Scientist: The target is a Bacillus OsmC family protein: MKSNVNIVWKSGLKGHGFLETEFLDTKIAIPAEFGGSGNGASPKEILVASAAACYTSVLVSMIESRYLPVEDLTVDSEGINSDDEFKIIHYPHIVLSGKATEKQIQAANRIFSLADKGCTVGNLLKKAGIKIEIQGNISSTN

The starting design is a 67-residue minibinder: DDERKRRLRAIMRALRGARRALMEARREGGDEDVFDKLDAVDEAMIAVMIAMQDAGMEDDVYGIFFQ

The two are predicted to dock like this:
């Protein structure tokens, strides 16, 4: 399997680039705190997005394998620099049908952590010393 | 080393088969006891996946949960 990326960069440090793949099209830039324009996605932002997409995909697989009555799924993620480390926090939110059973609710709670363990991108980042935390939340339509 | 990789692939194939069977049982309105078994199979698959990653078998682990 191949993933191809093309970047065309305009100007210098204060400029920007256009990053394209088969399914991505975005502007990139050097962050202002490093002397860039800040007017585009940073490498660290793209790294966090990659981790979030992987985590979400595994979580979706586990929701489907258990036939959980999920009405909505969102995942917010953030990357934080602190204490000489870089940390990513995923905030998955599952909205279950009001008819969800207690066992289904408990199963949904358990897969937040399980999906993190099964995230291959996240596992590579952990090997590189990045910390990953999950703060899951479940609500019901009733 | 090649033998270890063959064993890991064989174990993963068996676990994916077990997972598919449990998914089918759940889809047919089966006992919710299946949730604990799905958790256990996914935990086992994760353990094997990590061993495969440690052995440099990245191509083998890609898409394991997307069947």
């Amino acid at each position: 399997m191949k993933s191809n990326v093309n970047i065309v960069w305009k100007s210098g440090l204060k400029g920007h680039g256009f990053l394209e793949t088969e399914f991505l099209d975005t502007k990139i830039a050097i962050p202002a705190e490093f002397g860039g324009s800040g007017n585009g996605a940073s490498p660290k932002e793209i790294l966090v997005a990659s981790a979030a997409a992987c985590y979400t995909s595994v979580l979706v697989s586990m929701i489907e394998s258990r036939y959980l009555p999920v009405e909505d799924l969102t995942v917010d993620s953030e990357g934080i620099n602190s204490d000489d480390e870089f940390k990513i926090i995923h905030y998955p939110h599952i909205v279950l049908s009001g008819k969800a059973t207690e066992k289904q609710i408990q199963a949904a709670n358990r897969i937040f952590s399980l999906a993190d363990k099964g995230c291959t991108v996240g596992n590579l980042l952990k090997k590189a010393g990045i910390k990953i935390e999950i703060q899951g939340n479940i609500s019901s339509t009733n | 080393d090649d033998e270890r990789k063959r064993r890991l692939r064989a174990i993963m194939r068996a676990l994916r088969g077990a997972r598919r069977a449990l998914m089918e049982a759940r889809r047919e309105g089966g006992d919710e006891d299946v949730f604990d078994k799905l958790d256990a199979v996914d935990e086992a698959m994760i353990a094997v996946m990590i061993a495969m990653q440690d052995a440099g078998m990245e191509d083998d682990v890609y898409g394991i949960f997307f069947q």

Where do they meet?

Colleague: At a mostly helical site, where the target's hydrophobic Val58, Met62 and Leu114 lie among its basic Arg66, Lys103, Arg110, Lys117 and Lys127. The binder's helix 2 supplies most of the contacts. All structures and binding effects here are computed, not measured.

Scientist: Would the D39E, M49N mutant bind better or worse than the start?

Colleague: Worse; predicted binding drops. On binder helix 2, Asp39 forms salt bridges with target Arg66 and Arg110, while the longer glutamate keeps only Arg110. Asn49 loses most of methionine's packing against target Gly118 and Thr120. Either loss could be responsible.

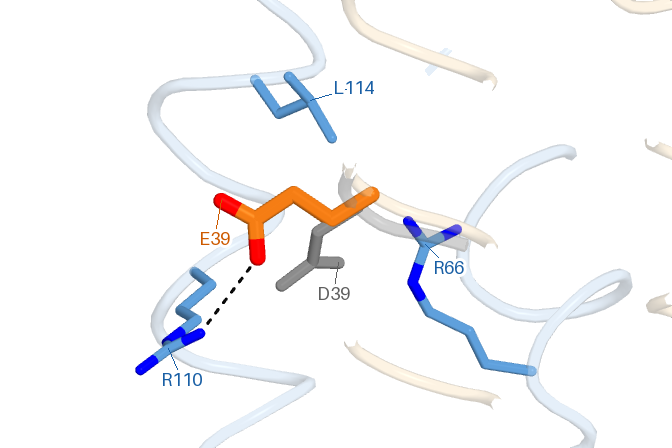
D39E, with the old side chain gray, the new one orange, and target Arg66, Arg110 and Leu114 blue. Each close-up shows one of several predicted models, with close polar atoms joined by dashes; the description keeps to bonds found in a majority of the models.

Scientist: What do E32D and D36R do to affinity?

Colleague: They leave predicted affinity about the same. On helix 2, the shorter Asp32 still touches target Lys103 but loses the hydrogen bond to Thr101. Binder Arg36 replaces a salt bridge to target Arg110 with packing between like charges. The contacts don't explain why this is tolerated.

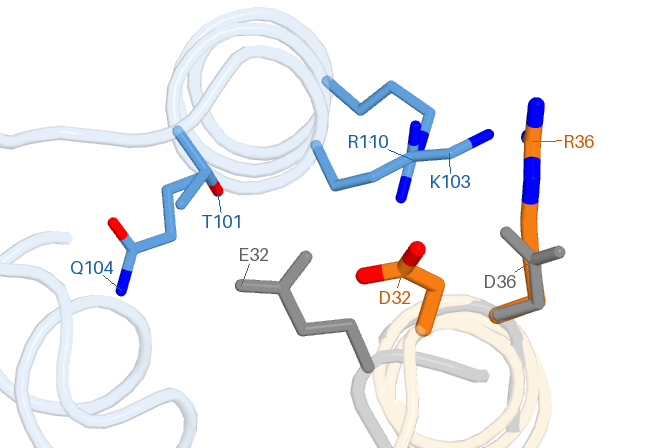
E32D and D36R, with target Thr101, Lys103, Gln104 and Arg110.

Scientist: How does binding shift, if at all, with Q53L?

Colleague: It hardly shifts in the prediction. Gln53, on binder helix 2, hydrogen-bonds to target Asn123, whereas leucine only grazes that area. The bond seems dispensable.

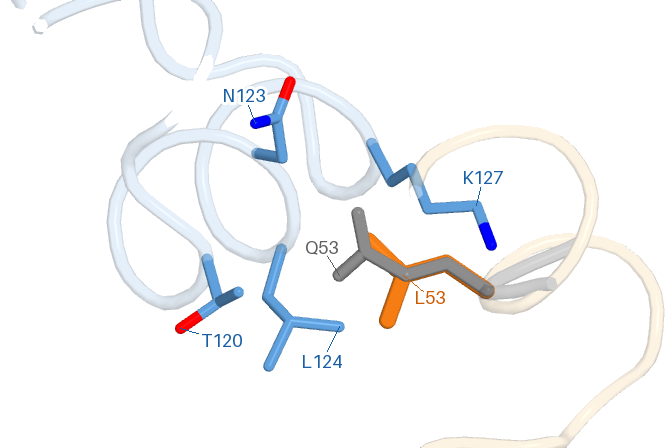
Q53L, with target Thr120, Asn123, Leu124 and Lys127.

Scientist: Is F35D with E43Q better or worse?

Colleague: Worse; modelled binding falls. Binder Phe35, on helix 2, rests against target Arg66, Leu68, Lys103, Gln104 and Ala107, and the small aspartate reaches only Arg66. The ring probably matters, though the binder's neutral Gln43 also loses a salt bridge to target Lys117.

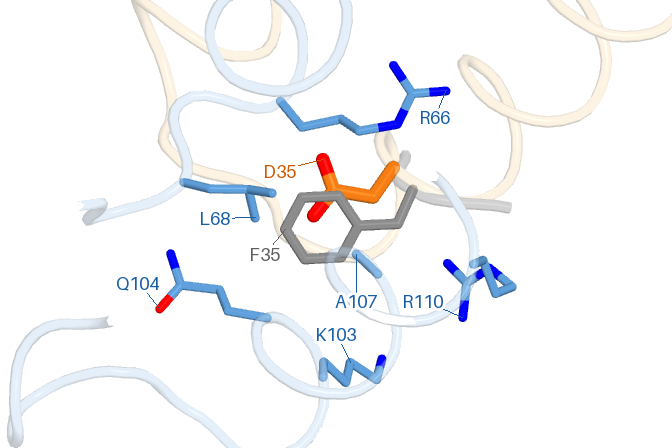
F35D, with target Arg66, Leu68, Lys103, Gln104, Ala107 and Arg110.

Scientist: What happens to affinity with E32Q and Y62I?

Colleague: It is predicted to stay about level. Binder position 32 lets go of target Thr101 and Lys103, and position 62, on helix 3, leaves target Met1. Those contacts appear expendable in this mutant.

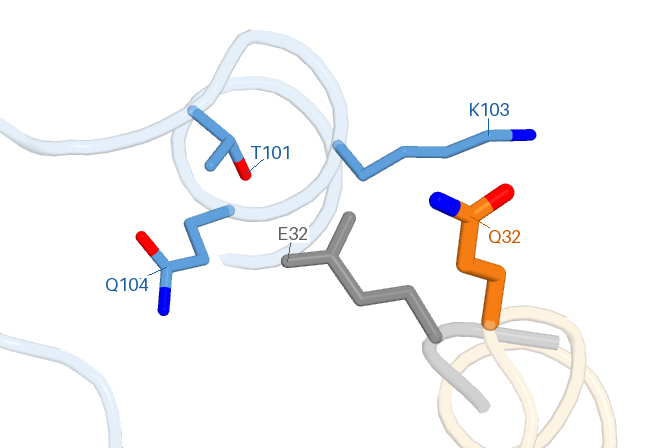
E32Q, with target Thr101, Lys103 and Gln104.

Scientist: Does binding shift with D42K and F65N?

Colleague: Sharply downward, by prediction. Binder Asp42, on helix 2, pairs with target Arg66, while the binder's loop residue Phe65 covers target Val58 and Met62. The mutant can't be placed reliably, so charge repulsion and lost hydrophobic packing are only plausible explanations.

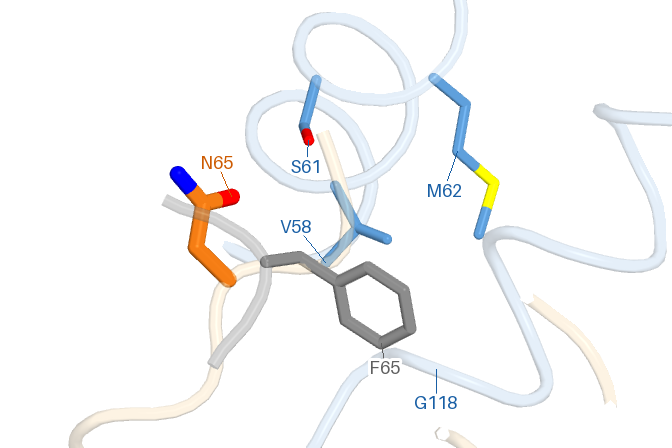
F65N laid onto the earlier design's pose, with target Val58, Ser61, Met62 and Gly118.

Scientist: If I ordered D39Q with D54Y, should I expect better or worse?

Colleague: Worse; computed binding drops. Both helix 2 positions trade salt bridges for packing: Gln39 only lies against target Arg110, and Tyr54 against target Lys127. Removing acids probably suits this basic surface poorly.

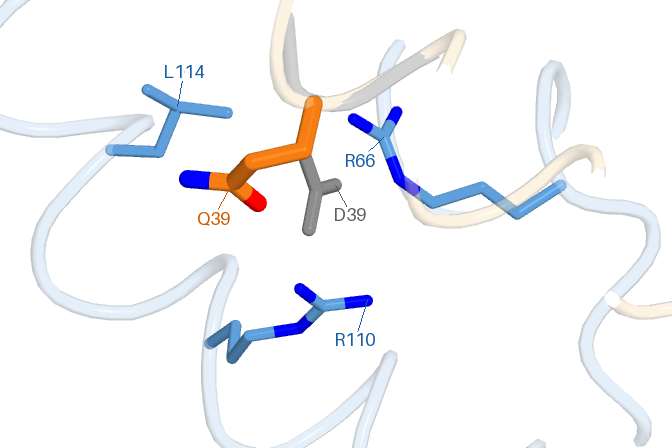
D39Q, with target Arg66, Arg110 and Leu114.

Scientist: What do E32L and D54E do to affinity?

Colleague: They reduce predicted affinity. Binder Leu32 loses hold of target Thr101 and Lys103, and binder Glu54, though still acidic, no longer forms the salt bridge to target Lys127. Charge alone may not be enough. The start remains the best design so far.

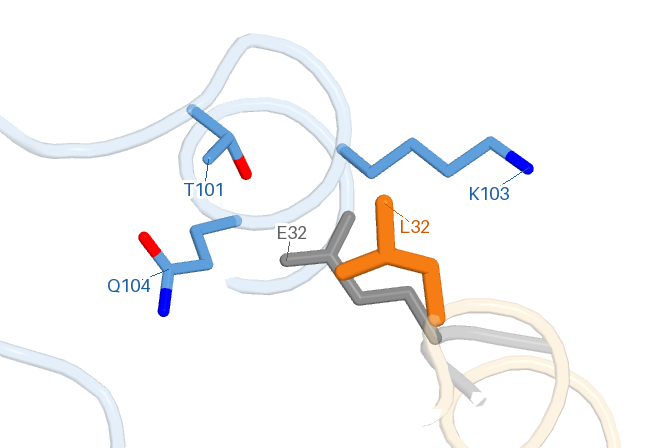
E32L, with target Thr101, Lys103 and Gln104.

Scientist: How does binding respond to R27K and L38M?

Colleague: It shifts upward in the prediction, and both are carried forward. On helix 1, Lys27 lies against target Tyr67 as arginine did. On helix 2, the flexible Met38 adds target Ser65 to leucine's contact with Arg66. Binder Glu32 also gains a hydrogen bond to target Gln104. Neither substitution can take sole credit.

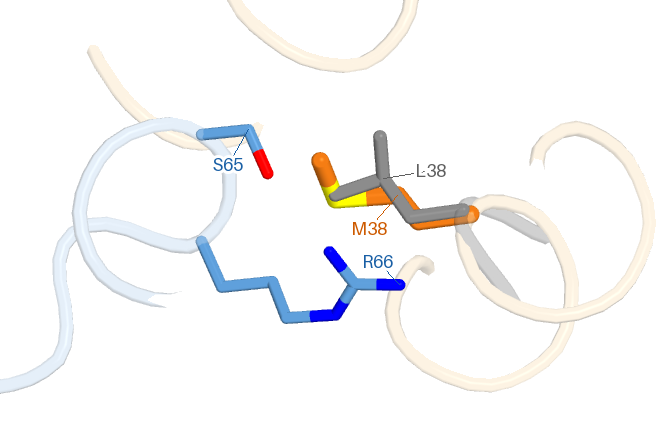
L38M, with target Ser65 and Arg66.

Scientist: Is A14P with M23E better or worse than that design?

Colleague: Better; predicted binding improves, so both helix 1 substitutions stay. Position 14 has no stable target contact either way, and Glu23 touches target Ser65 as methionine did. Extra negative charge may suit the site, but the contacts don't explain the gain.

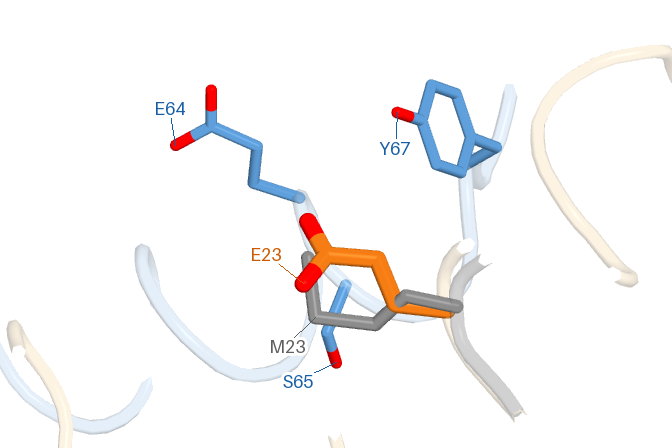
M23E, with target Glu64, Ser65 and Tyr67.

Scientist: What is the effect of M38L with M49Q on affinity?

Colleague: Essentially none is predicted, so neither is kept. Binder Leu38 now touches both target Ser65 and Arg66, as methionine does. Binder Gln49 stays against target Thr120 and swaps packing on Gly118 for a hydrogen bond to its backbone, perhaps an even trade.

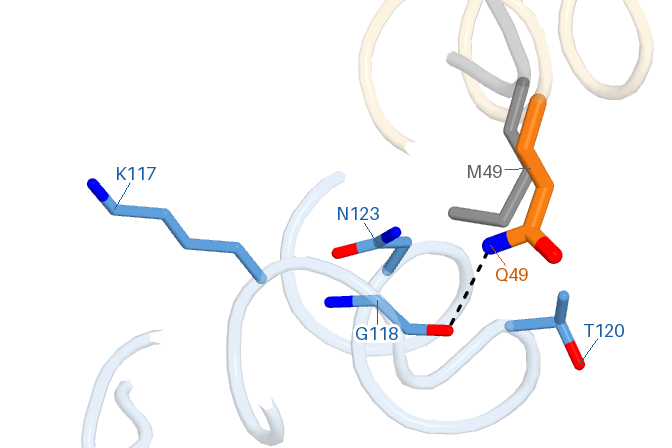
M49Q, with target Lys117, Gly118, Thr120 and Asn123.

Scientist: Which way, if any, does binding move with R26L and Q53R?

Colleague: Downward, as modelled. On helix 1, Leu26 still touches target Arg66 and Tyr67 but cannot make arginine's hydrogen bond to the Arg66 backbone. Binder Arg53 exchanges hydrogen bonds to target Thr120 and Asn123 for packing on Leu124. The tolerance of Q53L points toward position 26, without proving it.

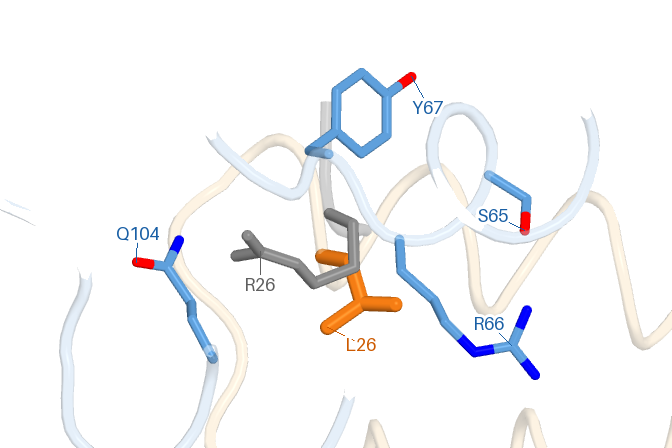
R26L, with target Ser65, Arg66, Tyr67 and Gln104.

Scientist: Would E23L with M38D do better or worse?

Colleague: Far worse; predicted binding drops steeply. Both binder positions lose target Ser65, although Asp38 still touches target Arg66 and gains a backbone hydrogen bond there. Binder Arg19 and Arg26 lose their respective hydrogen bonds to target Ser61 and Arg66, suggesting that helix 1 sits differently.

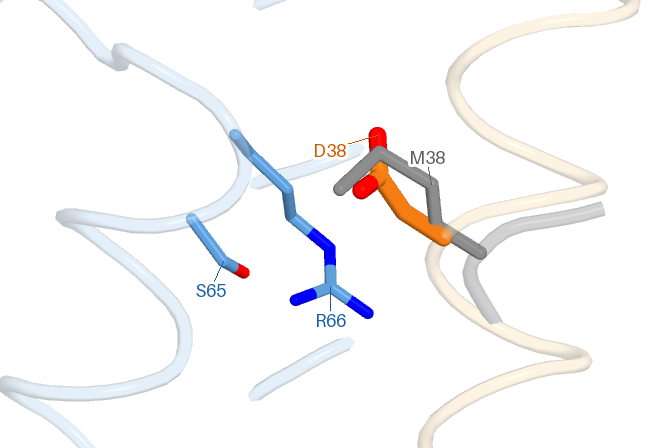
M38D, with target Ser65 and Arg66.

Scientist: What does I50L do to affinity?

Colleague: It greatly reduces computed affinity. Either side chain on helix 2 only brushes target Asn123, so direct contact doesn't explain it. Binder Arg19 and Glu23 lose target Ser61 and Ser65, so the altered branching may disturb how the helices sit.

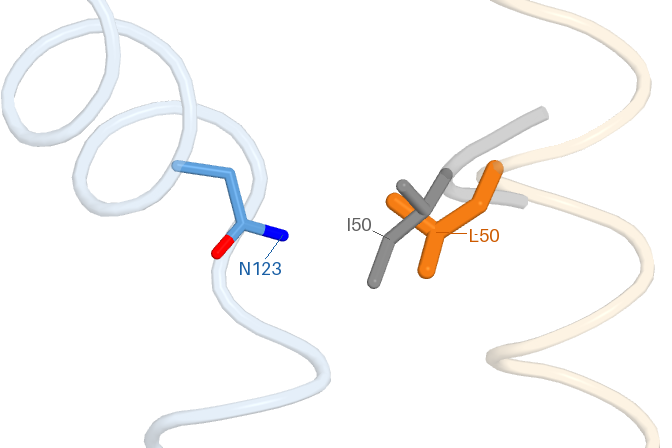
I50L, with target Asn123.

Scientist: Does V61A shift binding?

Colleague: Upward, by prediction, and it joins the best design so far. On helix 3, the smaller alanine gives up most of valine's contact with target Thr120, while binder Asp59 gains a hydrogen bond to the backbone of target Met1. Less bulk may let the helix settle differently.

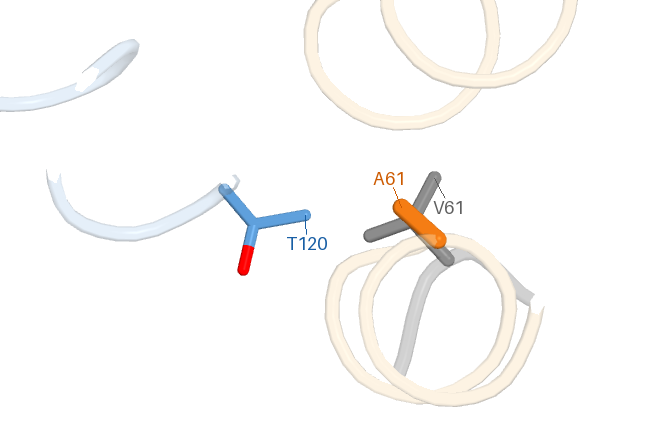
V61A, with target Thr120.

Scientist: Is E32D alone better or worse?

Colleague: Worse; expected binding drops. Binder Asp32 loses the hydrogen bond to target Thr101 and scarcely reaches Lys103, and helix 1 loses contacts with target Ser61 and Ser65. Since E32D with D36R is tolerated in the starting design, glutamate's reach seems to matter only in some backgrounds.

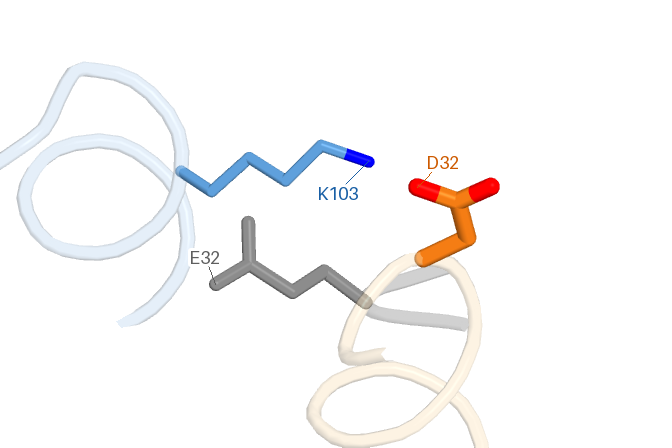
E32D, with the old binder laid onto the new pose beside target Lys103.

Scientist: Which design is best overall?

Colleague: The one carrying A14P, M23E, R27K, L38M and V61A, which has a confidently modelled interface and is predicted to bind far better than the start: DDERKRRLRAIMRPLRGARRALEEARKEGGDEDVFDKMDAVDEAMIAVMIAMQDAGMEDDAYGIFFQ

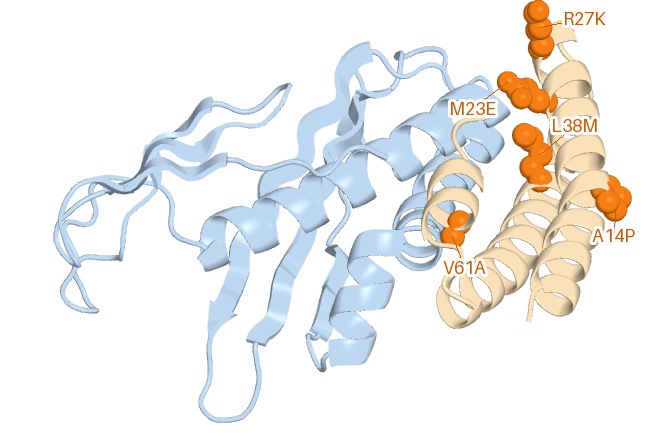
The final complex, with the target pale blue, the binder pale orange, and side chains that differ from the start as orange spheres.

Scientist: So what does this target want from a binder?

Colleague: The predictions favor an acidic helix 2 facing the target's basic residues, with Asp39 and Asp42 at target Arg66 and Asp54 at target Lys127. They favor binder aromatics at 35 and 65 for packing, and Arg26 for its hydrogen bond to the target backbone. That evidence comes from paired substitutions, so individual roles are inferred.

Single substitutions favor binder Ile50, a small residue at 61 and, in the final background, glutamate at 32. Leucine is tolerated at 53, and either leucine or methionine fits at 38. Avoid lysine at 42 with asparagine at 65, and leucine at 23 with aspartate at 38. Don't assume a conservative substitution is safe, either: even leucine at 50, with almost no target contact, carries a large predicted cost.